Nanobody mutations against a carboxymuconolactone decarboxylase-like protein

The starting design is a 114-residue nanobody that lies across a mostly helical face of its target, a carboxymuconolactone decarboxylase-like domain-containing protein from Bacillota. All structures here are computer predictions, and each effect on binding is judged from those models, not measured.

Target sequence: MSYIDERKENGEMNKELVKSAPEIMKAFGDLHAEYTKESATTLVEKEMVALGISITIKCIPCMLAHITSFKKAGGTREQLVDVIKTCILMNGGPGTAYGAKALKMYDELD

Starting binder sequence: QVQLVESGGGLVQAGGSLRLSCAASGSISSYYAVGWYRQAPGKQRELVAAILSDGNINYADSVKGRFTLSRDNAKNTVYLQMNSLKPEDTAVYYCNVLYFFEYWGQGTQVTVSS

Predicted starting complex, target first:
């Protein structure tokens, strides 16, 4: 199953969560909207931090979402490689394993 | 849940213009990104233009200077003004929003004849 397919599946599952818990999911969406407002960091910089965290905690759904956001904001493959270097420095083997997955997501997702 | 409805597609002669509209059921001012992708037969879907939450607009290099993305927050509608159309712009155009989740419209066909 491709990462495009996995991202689509995650989206469908999340629709059911929103139906089941609309108030908390709205509050979470509002938190996300606040996070993306203009601030001291650009959207690309914010997504680079989020990707570093997502790789470190090994959250595949988070990585799929943040690669998507990163690419939409104009994030480059070279910038992603630099995030992965930080993950390798700080996490070792898991940084390589999940870093490789993040690169493949970047190359596959539209 | 976000619902997206595209309109404004059709057949146009090369050099002509079209304006695509995408009406959203939710507030578009809170979306991380809102814009348009296109897919020609046998090709991968590609970004055309997106407005980001910081107000910046990203355009594909192939459409810069010819296409203009704008939004009307009061109407929850995003517009793609397509000028100087070329046969290679022929594709199904999809409205796309990214809030917490990514949502796609059903698509509207744009056909540019030579």
């Amino acid at each position: 199953m491709s990462y495009i397919d996995e991202r689509k599946e995650n989206g469908e599952m999340n629709k059911e969560l929103v139906k089941s818990a609309p108030e908390i999911m709205k509050a979470f969406g509002d938190l996300h909207a606040e996070y993306t407002k203009e601030s001291a960091t650009t959207l690309v910089e914010k997504e680079m931090v989020a990707l570093g965290i997502s790789i470190t905690i090994k959250c595949i759904p988070c990585m799929l979402a943040h690669i998507t956001s990163f690419k939409k904001a104009g994030g480059t493959r070279e910038q992603l490689v630099d995030v992965i270097k930080t993950c390798i420095l700080m996490n070792g083997g898991p940084g390589t394993a999940y870093g490789a997955k993040a690169l493949k997501m970047y190359d596959e997702l539209d | 849940q976000v619902q997206l409805v595209e309109s404004g597609g059709g057949l146009v002669q090369a050099g002509g213009s079209l304006r695509l509209s995408c009406a959203a059921s939710g507030s578009i001012s809170s979306y991380y990104a809102v814009g348009w992708y296109r897919q020609a037969p046998g090709k991968q879907r590609e970004l055309v233009a997106a407005i980001l939450s910081d107000g910046n607009i990203n355009y594909a290099d192939s459409v810069k200077g010819r296409f203009t993305l704008s939004r009307d927050n009061a109407k929850n509608t995003v517009y793609l003004q397509m000028n100087s159309l070329k046969p290679e712009d022929t594709a199904v155009y999809y409205c796309n929003v990214l809030y917490f989740f990514e949502y796609w419209g059903q698509g509207t066909q744009v056909t540019v004849s030579s």

Residues are numbered sequentially along each chain, not by an antibody scheme. In CDR1, binder Y32 sits among target H32, T36, L43, E47 and S69. CDR2 covers target T36 and L43, while CDR3 reaches across target N14, K15, M25, F28 and G29. Target K72 is surrounded by binder Y37, L52, N58, N96, L98 and E102, and framework R45 forms a salt bridge with target D110. Each candidate is built on and compared with the parent, the best design up to that point. All mutations are in the binder.

The predicted effect of E102->L on binding is detrimental. In the parent, this CDR3 glutamate forms salt bridges with target R7 and K72. The candidate cannot be placed reliably on the target, so its contacts are unknown. Leucine has no charge to offer those basic side chains, which is the likely cost. The parent keeps E102.

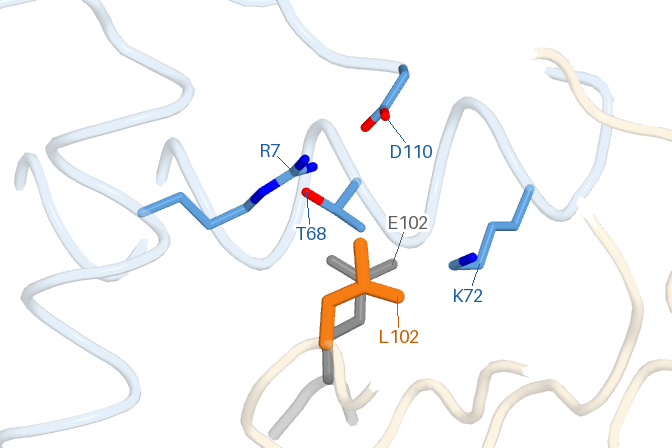
E102->L, laid onto the parent's pose near target R7, T68, K72 and D110, with the old side chain gray, the new one orange and target residues blue. Each close-up shows one of several predicted models, with close polar atoms joined by dashes; a bond that most other predictions lack is treated as absent in the text.

The Y32->R + N58->D form is predicted to grip the target less tightly. The parent's Y32 fills the space between target H32, T36 and L43 and hydrogen bonds to the S69 backbone, while N58 in CDR2 bonds to the backbone of target K72. The pair trades a flat ring and a neutral amide for charged groups. The resulting pose is uncertain and neither mutation can be blamed alone. Both are dropped.

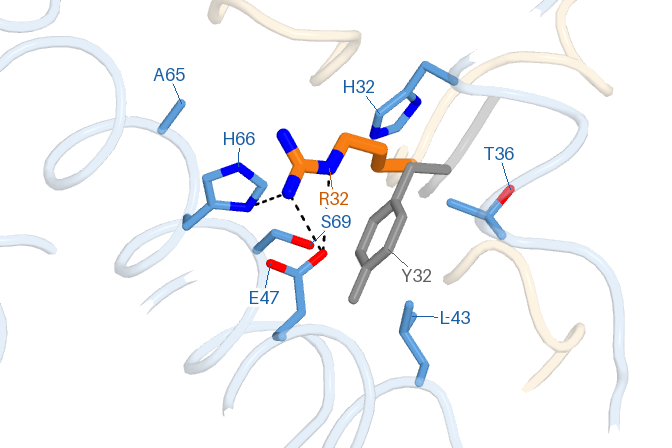
Y32->R among target H32, T36, L43, E47 and S69.

With N58->S + Y99->G, predicted affinity worsens. Serine may be too short to reach the target K72 backbone as N58 does. Glycine removes the CDR3 ring that lies against target G29, at a position that also bonds to that residue's backbone, and it may loosen the loop. Either could matter, but the model gives no dependable placement to check. The parent stands.

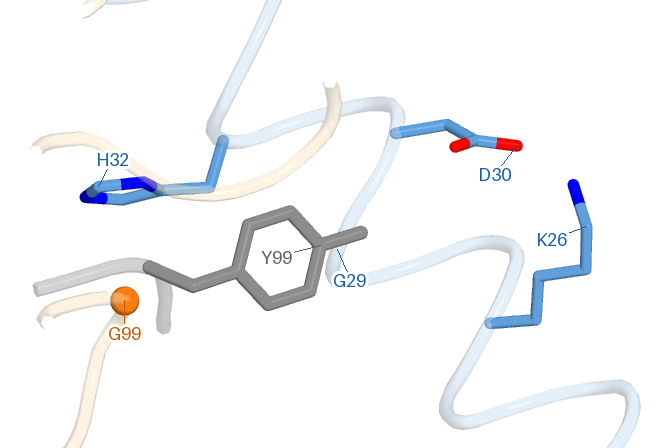
Y99->G beside target K26, G29, D30 and H32.

Carrying F101->D, the binder is expected to attach about as firmly as before. The CDR3 phenylalanine rests against target N14, whereas aspartate only grazes N14 and K15. Elsewhere, binder Y32 gains a hydrogen bond to target E47. That so different a side chain is tolerated suggests the ring contributes little here. The mutation is not kept.

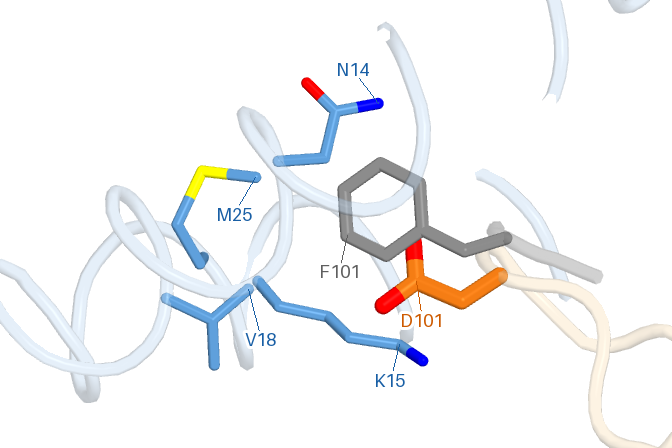
F101->D near target N14, K15, V18 and M25.

F100->L has a favorable effect on predicted binding. Phenylalanine at this CDR3 position touches target M25 and F28, while leucine settles along F28, G29 and H32. Binder F101 takes over the M25 contact, Y32 bonds to target E47, and S53 loses a hydrogen bond to target T36. A smaller, branched side chain may fit better against the helix where G29 leaves a shallow hollow. This candidate becomes the parent.

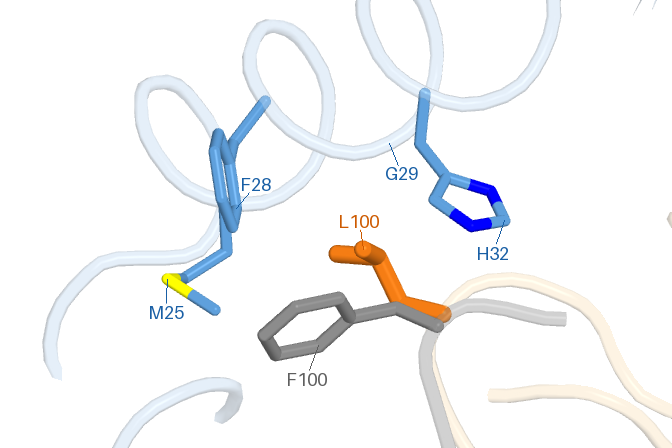
F100->L against target M25, F28, G29 and H32.

The D54->H form holds the target less tightly in the prediction. In CDR2, aspartate leans on target L43. Histidine keeps that contact, reaches target K37 and E38, and hydrogen bonds to the backbone of T36 and E38. These added contacts do not explain the decline, and they show that a busier interface need not be a better one. D54 stays.

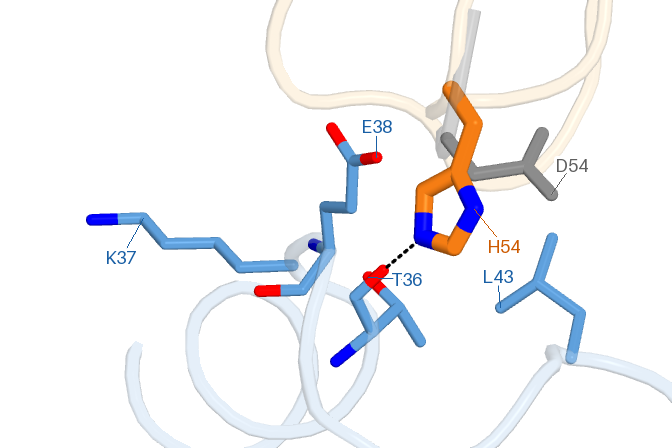
D54->H beside target T36, K37, E38 and L43.

After S53->F, predicted affinity falls sharply. The small CDR2 serine sits directly against target T36 and hydrogen bonds to its backbone. A phenylalanine side chain cannot make that bond and probably lacks room so close to the helix, although no trustworthy pose emerges to confirm it. The mutation is discarded.

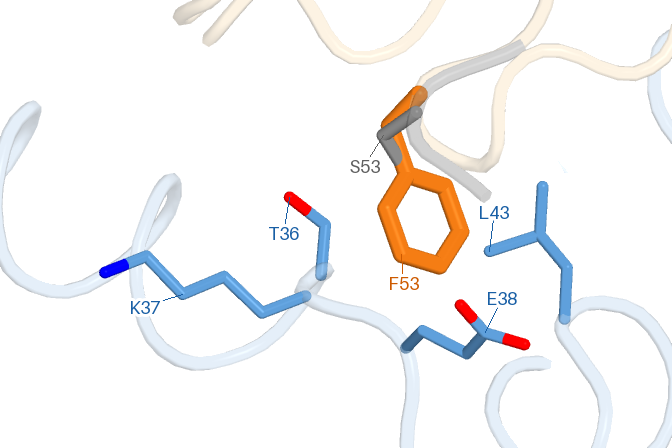
S53->F near target T36, K37, E38 and L43.

With L98->Y, the binder is expected to attach more firmly. The CDR3 leucine touches target S69 and K72. Tyrosine keeps both, extends to T68 and hydrogen bonds to the backbone of A65. Binder S53 regains its bond to target T36 and R45 moves against target D110, while Y32 loses some close contact with target E47. The ring plausibly helps by covering more of this helix. Y98 is carried forward.

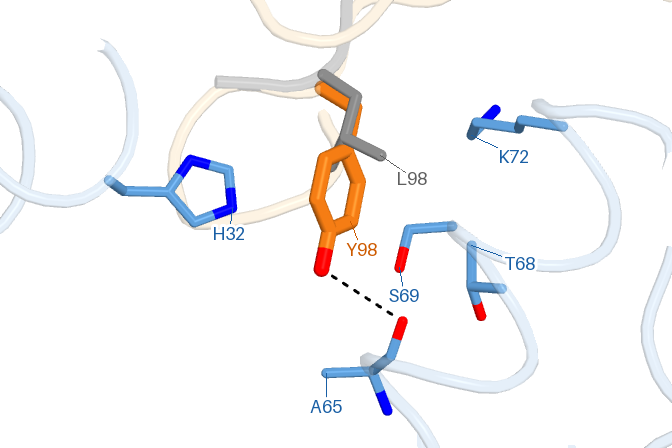
L98->Y alongside target A65, T68, S69 and K72.

The computed effect of Y32->L is unfavorable. Leucine still meets target H32, T36 and S69, but gives up tyrosine's contact with L43 and its hydrogen bonds to E47 and the S69 backbone. Binder L52 also slips off target K72, and R45 sits less closely against target D110. The site appears to need the reach and polar tip of tyrosine as well as nonpolar bulk. The parent keeps Y32.

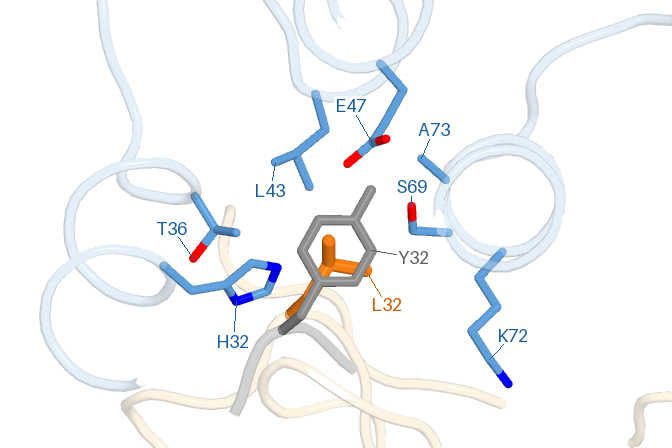
Y32->L among target H32, T36, L43, E47 and S69.

The S53->Q + D54->F form is predicted to grip far less tightly. In the parent, S53 hydrogen bonds to target T36, including its backbone, and D54 rests against target E38 and L43. Enlarging both neighbors may crowd CDR2 off this surface. The modelled placement is unreliable, however, and the two effects cannot be separated. Neither mutation is kept.

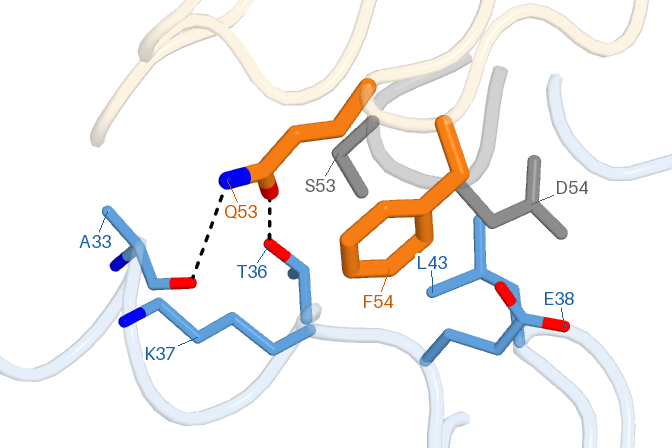
S53->Q + D54->F near target T36, K37, E38 and L43.

L100->Y lowers predicted affinity. Leucine spans target F28, G29 and H32, but tyrosine reaches only F28, and binder S53 loses its snug contact with target T36. Both aromatic residues seen at position 100 fare worse than leucine, which suggests that a rigid ring suits this patch poorly. L100 remains.

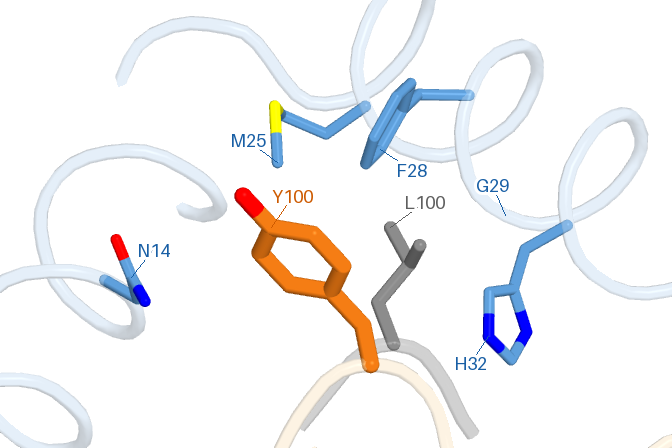
L100->Y near target M25, F28, G29 and H32.

Carrying S30->R + F101->L, the binder is predicted to hold on more firmly. In CDR1, serine only brushes target A33, whereas arginine forms a salt bridge with target D30. At position 101, leucine shifts the contacts from target N14, V18 and M25 to G11, N14 and K15. Binder A33 also comes against target K72. The new charge pair and the resettled loop are both plausible contributors, but neither mutation is tested alone. Both enter the parent.

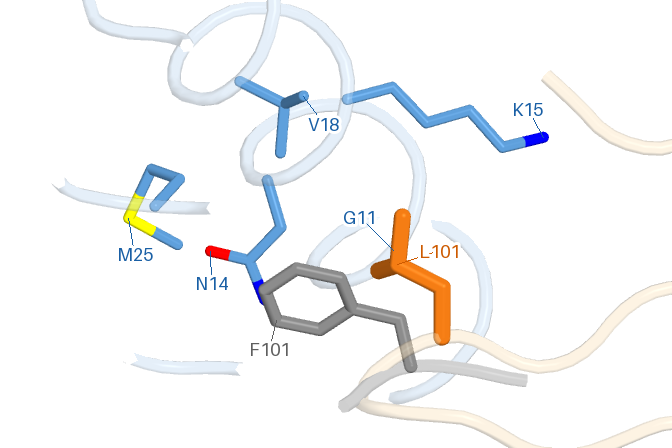
F101->L beside target G11, N14, K15, V18 and M25.

The predicted effect of S53->N + Y98->R is strongly detrimental. Asparagine still hydrogen bonds to target T36 but loses serine's bond to its backbone. Arginine retains the target A65 backbone bond, lies along T68 and K72, and bonds to S69. Binder R45 and D54 ease away from target D110 and E38, respectively. A positive charge beside target K72 could be costly, but the contacts do not account for so large a drop or show which mutation causes it. The pair is dropped.

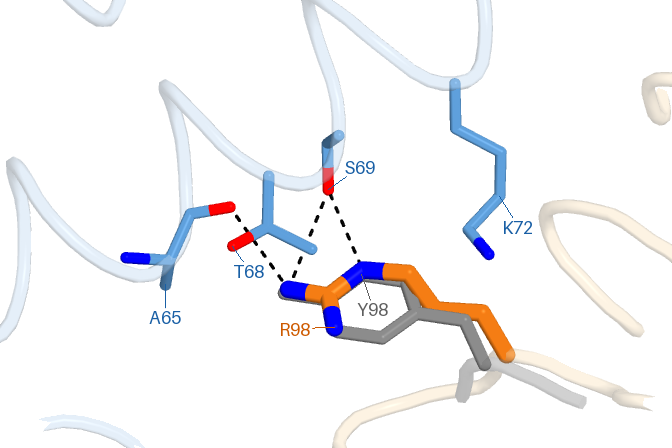
Y98->R alongside target A65, T68, S69 and K72.

In the model, the L52->F form grips the target much less tightly. Both side chains touch target L43, K72 and A73 from CDR2, so the local contacts do not explain the result. Further away, binder A33 loses target K72 and Y37 loses target D110, while R45 moves away from the like charge of target R7. The larger ring may wedge the binder into a poorer position. L52 stays.

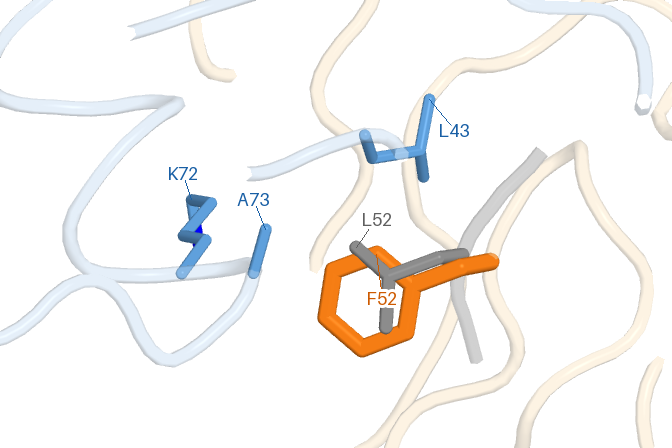
L52->F against target L43, K72 and A73.

With Y99->R, predicted affinity improves. Tyrosine lies against target G29 and hydrogen bonds to the backbone of G29 and D30. Arginine keeps the bond to G29 and forms a salt bridge with target D30. A long, positive side chain seems well suited to this polar, acidic spot on the helix. R99 is carried forward.

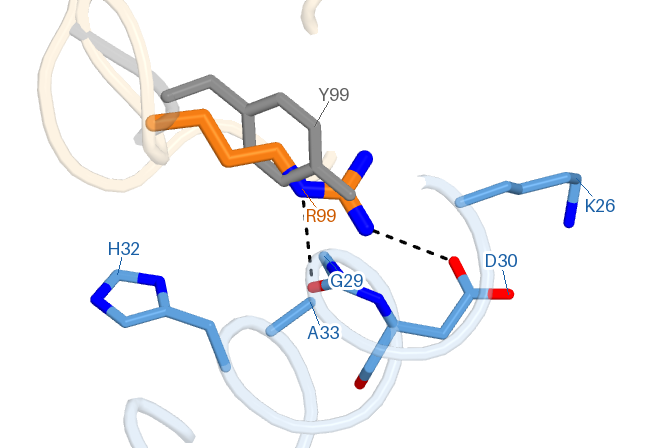
Y99->R near target K26, G29, D30, H32 and A33.

Carrying S53->D, the binder is expected to attach more firmly. Aspartate stays against target T36 and hydrogen bonds to it, though serine's backbone bond is gone. Binder R99 gives up its bonds to target G29 and D30 and now rests on and bonds to H32. Binder Y98 gains contact with target T68, and Y32 loses its bond to target E47. The benefit may come from this wider rearrangement. Size alone cannot explain it, since the similarly sized asparagine fared badly, albeit alongside another mutation. This candidate becomes the parent.

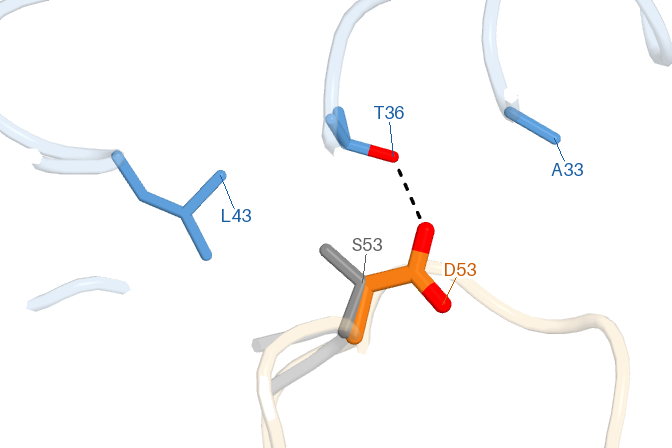
S53->D beside target A33, T36 and L43.

The effect of Y98->F on predicted binding is about neutral. Phenylalanine keeps the contacts with target T68, S69 and K72 but cannot hydrogen bond to the A65 backbone. This suggests that the ring, more than its hydroxyl, is what gives tyrosine its advantage over leucine. The parent keeps Y98.

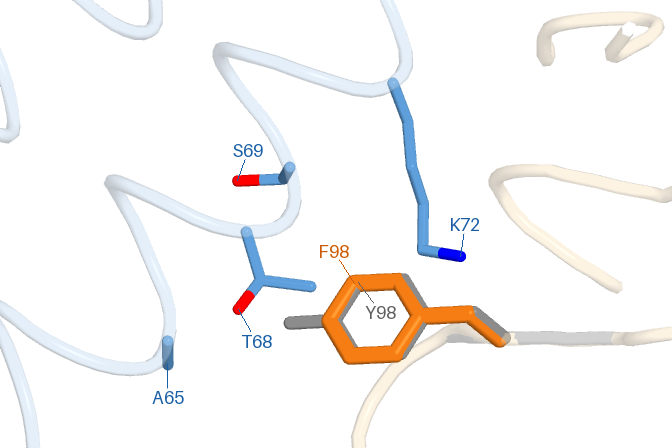
Y98->F alongside target A65, T68, S69 and K72.

The best design overall carries S30->R + S53->D + L98->Y + Y99->R + F100->L + F101->L. It is predicted to bind far better than the starting design, and its interface is modelled with confidence.

Final binder sequence: QVQLVESGGGLVQAGGSLRLSCAASGSISRYYAVGWYRQAPGKQRELVAAILDDGNINYADSVKGRFTLSRDNAKNTVYLQMNSLKPEDTAVYYCNVYRLLEYWGQGTQVTVSS

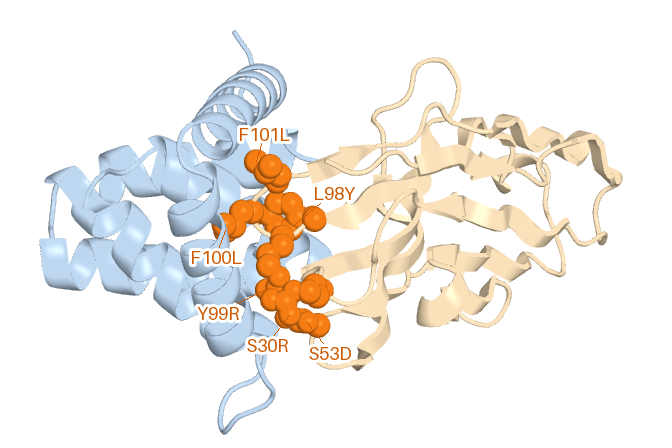
The whole final complex, with the target pale blue, the binder pale orange and side chains that differ from the start shown as orange spheres.

The predictions favor a binder that surrounds target K72 with polar partners: Y37, N58, N96 and a negative charge at 102. They also favor an aromatic ring at binder position 98, lying along target T68, S69 and K72. On the helix running from target F28 to T36, they prefer tyrosine at binder position 32, aspartate at 53, arginine at 99 and leucine at 100. Binder L52 and D54 cover target L43, and framework R45 pairs with target D110.

Binder position 101 appears tolerant, and the value of R30 is unsettled. In the final model neither R30 nor R99 forms a salt bridge with target D30: R30 lies near the like charge of target K26, while R99 bonds to target H32 and T36. The predictions argue against bulky rings at binder positions 52 to 54, aromatics at 100, and leucine in place of Y32 or E102.